The target was a protein from Alphaproteobacteria that contains a prepilin-type cleavage/methylation domain. Its binding site combined an exposed β-strand edge with a neighbouring strand, a loop and one face of a helix.

Target sequence: MILALGLILSLQAVTQARHAAAMAWEVRRAHTLLTHLMESAPRSFDEQQGDSDGFSWRVEVQLTGAERPVEVCRRSTTLTNIRSGRNYSAATLEACPPADPA

Starting minibinder, 91 residues: SEAVAERLAAFFLNARRIMRENPDEYPGDEDIERGLKRMFPKFVKEFREETGNEEAVAELKRLFDAQMREIKRKGGKAFLKNPTLPVELNV

Computed backbone of the complex, before any changes:
Amino acid sequence: MILALGLILSLQAVTQARHAAAMAWEVRRAHTLLTHLMESAPRSFDEQQGDSDGFSWRVEVQLTGAERPVEVCRRSTTLTNIRSGRNYSAATLEACPPADPA
Amino acid sequence: SEAVAERLAAFFLNARRIMRENPDEYPGDEDIERGLKRMFPKFVKEFREETGNEEAVAELKRLFDAQMREIKRKGGKAFLKNPTLPVELNV
Repeated sequence: MILALGLILSLQAVTQARHAAAMAWEVRRAHTLLTHLMESAPRSFDEQQGDSDGFSWRVEVQLTGAERPVEVCRRSTTLTNIRSGRNYSAATLEACPPADPA
Repeated sequence: SEAVAERLAAFFLNARRIMRENPDEYPGDEDIERGLKRMFPKFVKEFREETGNEEAVAELKRLFDAQMREIKRKGGKAFLKNPTLPVELNV
């Protein structure tokens, strides 16, 4: 299942249309980066962070408590647009990483 | 709920492990999809017995159906290769 952010564009004025288009473009960029980070981040309990494409990003892994039949962790990714402060986030569920650091 | 999704993830991650350990029995996309559908009823029965909660069982089934649509869209082999189990967000 892929996490998706939908943005309903609104509105009729040229200024509102330009703003909505810029927001839609930002949302598409955020979705692309979230998807990449959810698929590529190392499997580790260590918090990962960095900057890319105008976003500050952070990846965290947390225990869910679900252990049967497999121990499940939640990997959460957060982006912050460096200029606007606007946040985007998504999560995946995965088998927990090994207890020893990689 | 979040707890139901996490419990369902345990089902899919275990099923993926079983299928990776038995590749001759799950050679193609359709074989993987059928295998998941065969394994799920027993998991539902165990989940119902553990929780005693028919509302949670209905949620588990809804989430399973949503995940199976994604697995069918991408193909069962892609399900076996992914390092994570994606989470569906409603927007």

Every structure here was computed, and every judgement of binding was drawn from those predictions, without any measurement.

At the start, the binder's first helix lay across a largely nonpolar target patch formed by Val70, Val72 and Leu93, with the target's Arg68 and Arg74 at its margins. A strand near the binder's C-terminus ran alongside target residues Ala91 to Leu93. Each step introduced mutations into the parent, the best design up to that point.

The first step was Ala5Gly + Leu13Lys, both in the binder's first helix. Ala5 only grazed target Leu93, whereas Leu13 rested against target Val70, Glu94 and Ala95. The pair was expected to reduce affinity and was dropped. No reliable bound arrangement emerged. Glycine can loosen a helix, and lysine would bring a charge against nonpolar side chains, so either mutation could have been responsible.

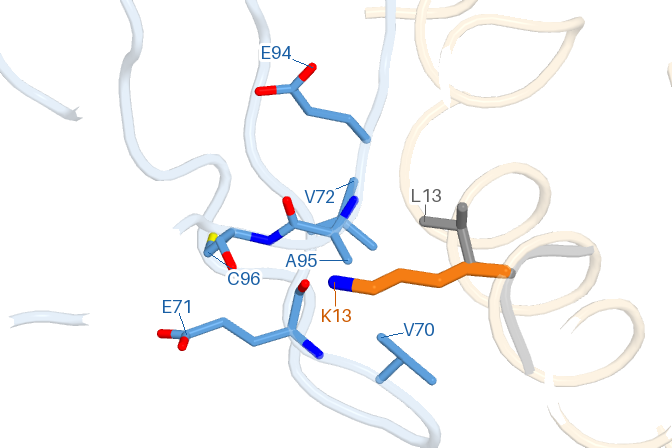
Leu13Lys, overlaid on the parent's pose, with the old side chain in gray, the new one in orange and target residues including Val70, Glu94 and Ala95 in blue. These views use one predicted model apiece and draw its polar contacts as dashes; a bond that most other predictions lack is treated as absent in the text.

Arg7Ala removed a helix side chain that hydrogen-bonded to the backbone of target Arg68, close to that residue's own positive charge. The variant was expected to be a weaker binder, and arginine stayed. The mutant could not be placed on the target with confidence. The hydrogen bond may have been worth more than relief from charge repulsion.

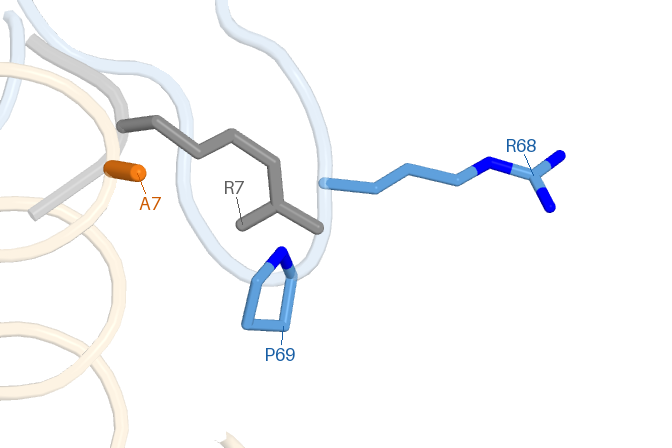
Arg7Ala beside target Arg68 and Pro69.

Glu6Thr + Val87Tyr altered helix and strand together. Binder Glu6 lay against target Thr64 and Leu93 and formed a salt bridge with Arg74, while Val87 covered target Ala91, Thr92 and Leu93. Predicted affinity was about the same, so the parent stood. Thr6 contacted target Thr64 and Val72, and Tyr87 met target Met38 in place of the strand. These new contacts may have offset the lost ones.

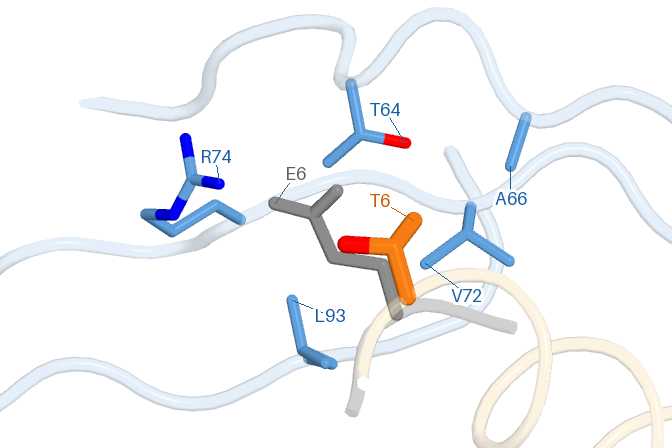
Glu6Thr among target Thr64, Val72, Arg74 and Leu93.

Glu6Ile + Arg16Gln replaced the same salt-bridging glutamate, along with a helix arginine that had no lasting contact with the target. This combination was expected to enhance affinity, and it became the parent. Ile6 gave up the salt bridge but nestled against target Thr64, Val72 and Leu93, while Gln16 remained uninvolved. A branched hydrocarbon plausibly suited this patch better than a carboxylate or the smaller, more polar threonine. Neither mutation was tried alone, however, so the gain belonged to the pair.

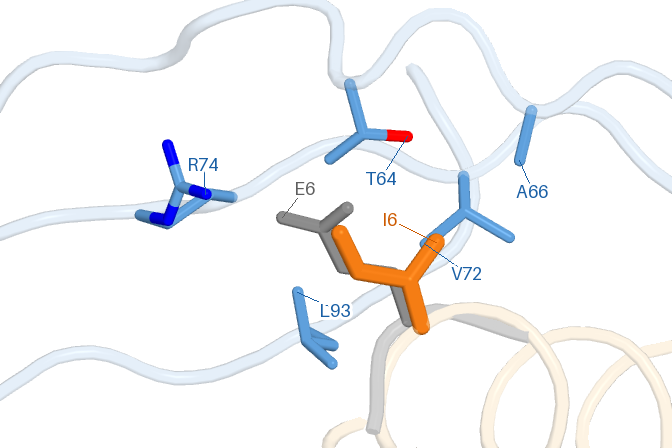
Glu6Ile with target Thr64, Val72, Arg74 and Leu93.

Next came Ala10Val + Val87Ala. In the binder helix, Ala10 skimmed target Arg68, Pro69, Val70 and Val72. In the strand, Val87 shared a backbone hydrogen bond with target Ala91 and leaned on Ala91 and Leu93. Little change in affinity was expected, and neither mutation was kept. Val10 reached target Pro69, while Ala87 preserved the backbone bond and touched Ala91 and Thr92. Target Val72 exchanged binder Ile6 for Ala9 and Leu13, and binder Asn14 and Leu89 lost contact with target Val70 and His31, respectively. The packing seemed to have been redistributed without net benefit.

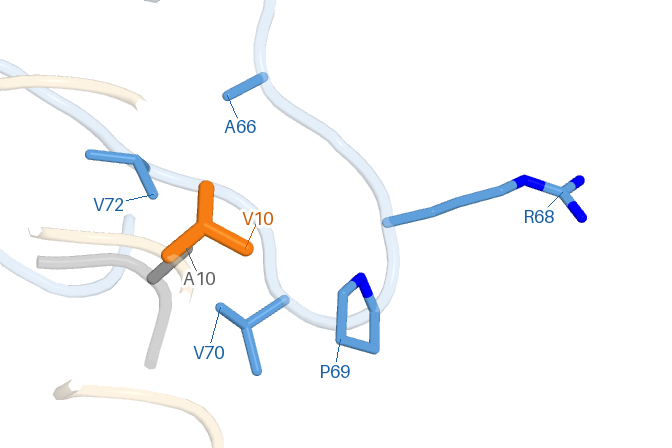
Ala10Val facing target Arg68, Pro69, Val70 and Val72.

Ala10Trp + Val87Phe put aromatic rings at the same positions, one facing the target loop and the other its strand. The variant was expected to bind about as well as the parent and was set aside. Trp10 spread over target Arg68, Pro69, Val70 and Val72, and binder Arg17 reached Pro69. Phe87, however, lost the backbone bond and only brushed target Thr92 and Leu93. Binder Ile6, Leu13 and Asn14 also parted from target Val72, Glu94 and Val70, respectively, so gains and losses may have cancelled.

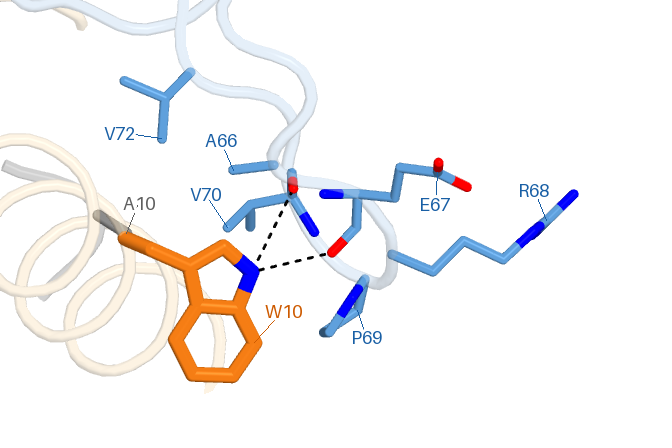
Ala10Trp alongside target Ala66 to Val70 and Val72.

Leu13Tyr changed only the helix leucine seated on target Val70, Glu94 and Ala95. It was expected to reduce affinity sharply, and leucine was retained. The prediction yielded no dependable complex. The likeliest reading was that this spot accommodated a compact aliphatic group but not a long, rigid ring with a polar tip. That also fitted the earlier loss with lysine, although that mutation had a companion.

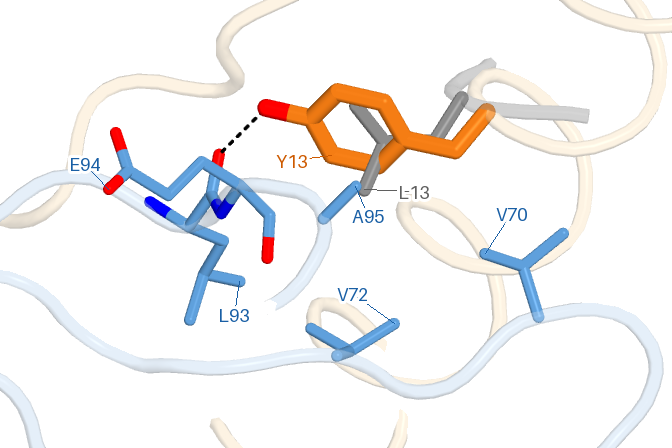
Leu13Tyr near target Val70, Val72, Glu94 and Ala95.

Leu85Glu + Leu89Ser made the binder strand more polar. Leu85 had packed against target Leu93 and paired with its backbone, and Leu89 had touched His31 on the target helix. Expected affinity hardly moved, and the parent was unchanged. Glu85 kept only glancing contact with target Ala91 to Leu93, as did Ser89 with target Ser89 and Ala90. The binder's tail may have compensated: Asn90 met target Tyr88 and hydrogen-bonded to the backbone of target Ser89, while Val91 took up the contact with His31.

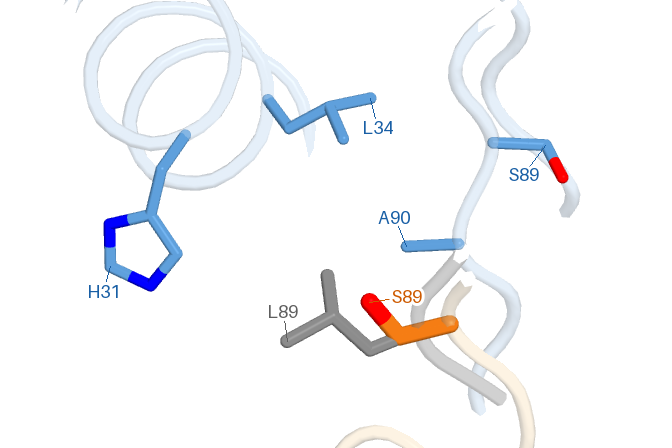
Leu89Ser with target His31, Leu34, Ser89 and Ala90.

Pro83Phe lay in the loop leading into the binder strand, where proline made only faint contact with target Leu93. The mutant was expected to be a much stronger binder and became the new parent. Phe83 itself merely brushed target Leu93 and Glu94, so its direct contacts did not explain the gain. Elsewhere, binder Glu2 packed against target Arg74, and binder Glu88 formed a salt bridge with it. Replacing the constrained proline may have let the loop and strand settle more favourably, but this remained a conjecture.

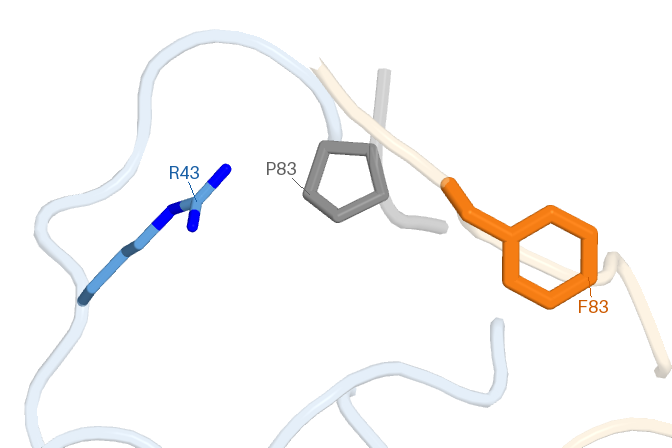
Pro83Phe shown with target Arg43.

Val87Thr exchanged a methyl for a hydroxyl in the strand residue that covered target Ala91, Thr92 and Leu93 and paired with the Ala91 backbone. The mutation was expected to be neutral for affinity and was not adopted. Thr87 kept the backbone pairing and the Leu93 contact, and added a side-chain hydrogen bond to the Ala91 backbone, perhaps balancing its reduced packing. The newly gained Glu2 packing and Glu88 salt bridge to target Arg74 disappeared, suggesting that they were not the main source of the preceding gain.

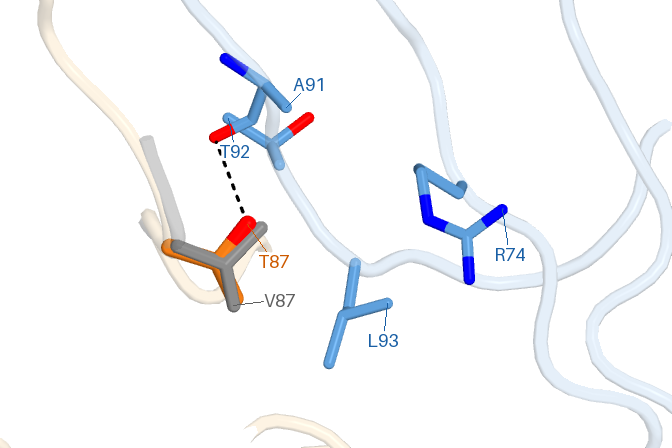
Val87Thr beside target Arg74, Ala91, Thr92 and Leu93.

Glu2Asn + Arg17Met removed opposite charges from the binder helix. Glu2 had lain against target Arg74 in a salt bridge, and Arg17 had scarcely reached target Val70. The result was expected to be a comparable binder, and the parent remained. Asn2 made only marginal contact with Arg74, whereas Met17 settled onto Val70. Either the nonpolar contact repaid the lost ion pair, or neither mattered much.

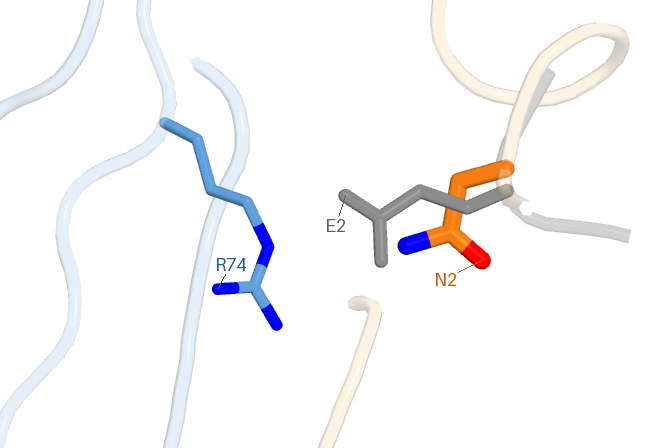
Glu2Asn next to target Arg74.

Ala10Tyr enlarged the helix alanine, which in this parent lightly touched target Val70 and Val72. No appreciable change in affinity was predicted, and alanine stayed. Tyr10 hydrogen-bonded to the backbone of target Arg68 and covered Pro69, Val70 and Val72. Binder Arg17 gained contact with Val70, but Asn14 lost its contact with Pro69. As with tryptophan, the ring seemed partly to take over surface that its neighbours had used.

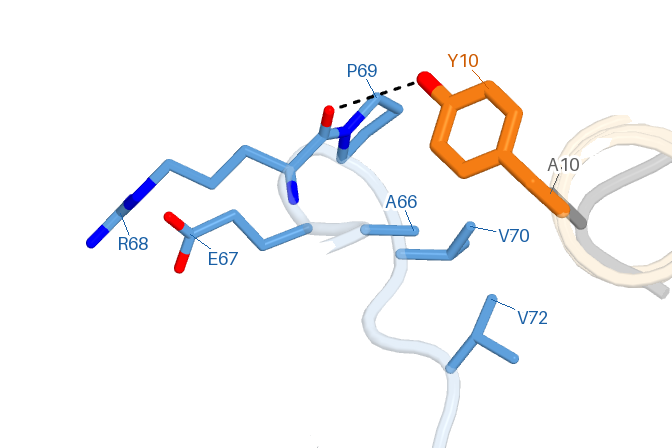
Ala10Tyr with target Arg68, Pro69, Val70 and Val72.

Glu88Leu replaced a well-connected residue of the binder strand. The glutamate formed a salt bridge with target Arg74, hydrogen-bonded to target Ser89, and engaged Ala91 through both packing and backbone pairing. Affinity was expected to stay about level, and the mutation was left behind. Leu88 kept only the interactions with Ala91, which suggested that the polar side-chain contacts added little, perhaps because water competed for them.

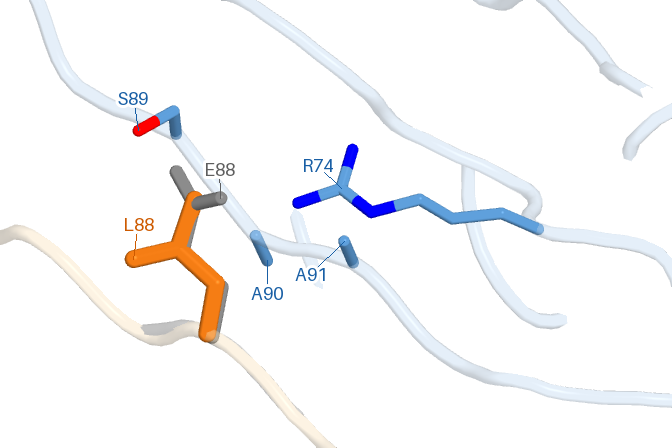
Glu88Leu near target Arg74, Ser89, Ala90 and Ala91.

Ala10Ile + Asn90Glu again changed the alanine hovering by target Val70 and Val72, together with a strand asparagine that bonded to target Ser89 through both backbone and side chain. The variant was expected to be neither a stronger nor a weaker binder and was not carried forward. Ile10 contacted target Ala66 and Pro69, while Glu90 retained just the backbone bond. Position 10 again appeared permissive, and main-chain pairing may have sufficed at position 90.

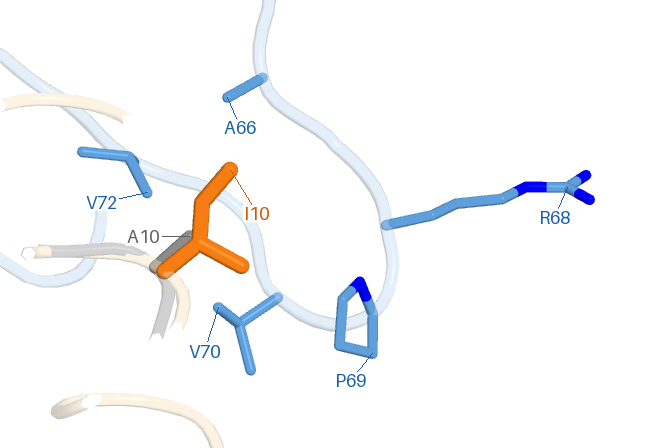
Ala10Ile facing target Ala66, Pro69, Val70 and Val72.

Thr84Ser trimmed a methyl group from a binder loop residue resting on target Thr92. Predicted affinity was essentially unaltered, and threonine was kept. Serine made the same contact, so the methyl was probably dispensable.

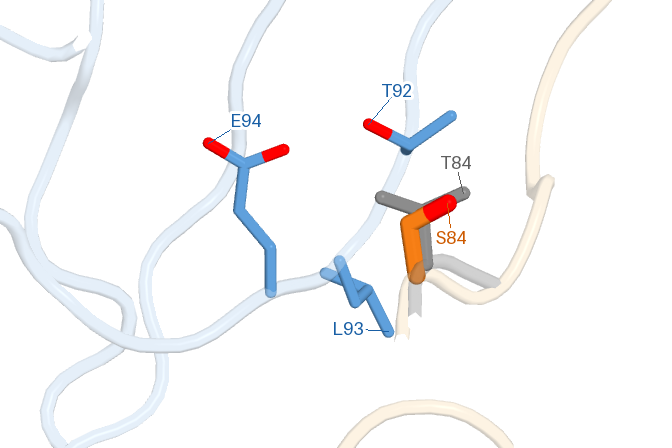
Thr84Ser alongside target Thr92, Leu93 and Glu94.

Leu89Met placed a longer, more flexible side chain where the binder strand met target His31. The mutant was expected to match the parent in affinity and did not replace it. Met89 held on to His31 and also reached target Ala90. Together with the earlier serine variant, this pointed to a position with loose requirements.

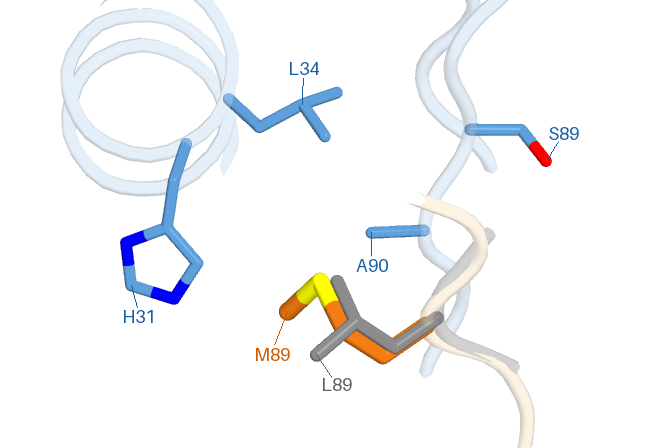
Leu89Met among target His31, Leu34, Ser89 and Ala90.

Asn82Ile changed a binder loop residue that had no persistent partner on the target. It was expected to leave affinity much as it was, and it was not retained. Isoleucine found no steady partner either, so its added hydrophobic surface presumably went unused.

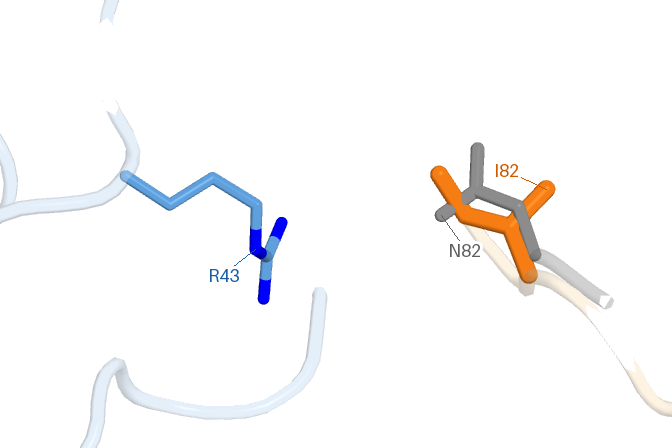
Asn82Ile shown with target Arg43.

The best design overall carried Glu6Ile + Arg16Gln + Pro83Phe. It was expected to be a much stronger binder than the starting design, and its interface was predicted with confidence.

Final sequence: SEAVAIRLAAFFLNAQRIMRENPDEYPGDEDIERGLKRMFPKFVKEFREETGNEEAVAELKRLFDAQMREIKRKGGKAFLKNFTLPVELNV

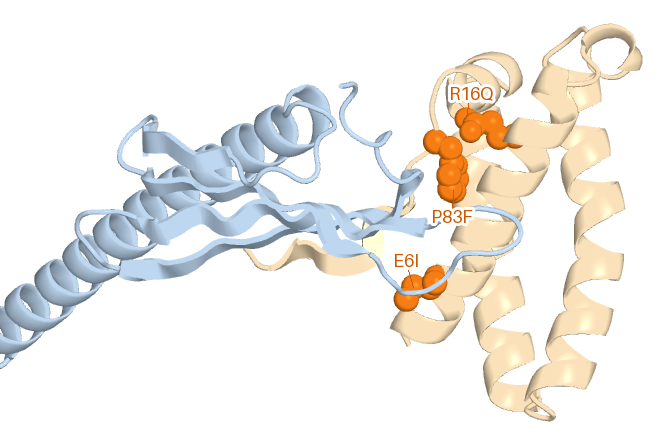
The whole final complex, with the target in pale blue, the binder in pale orange and the side chains of Ile6, Gln16 and Phe83 as orange spheres.

Taken together, the predictions favoured a binder that laid aliphatic helix side chains on the target's nonpolar patch and paired a strand with its exposed edge. In the helix, that meant Leu13 against target Val70, Glu94 and Ala95, Ala9 against Leu93, and Ile6, introduced together with Gln16, against Thr64 and Leu93. In the strand, binder positions 85, 87, 88 and 90 made backbone hydrogen bonds along target Leu93, Ala91 and Ser89 and tolerated varied side chains, while binder Leu89 and Val91 met the target helix around His31. Just before the strand, phenylanthrough-free wording aside, phenylalanine was strongly preferred to proline at position 83, for reasons the contacts left open.

The predictions argued against tyrosine at binder position 13, against Ala5Gly + Leu13Lys, and, at least in the starting design, against shortening Arg7 to alanine. They offered no clear reward for extra bulk at position 10 and showed little dependence on any one salt bridge to target Arg74.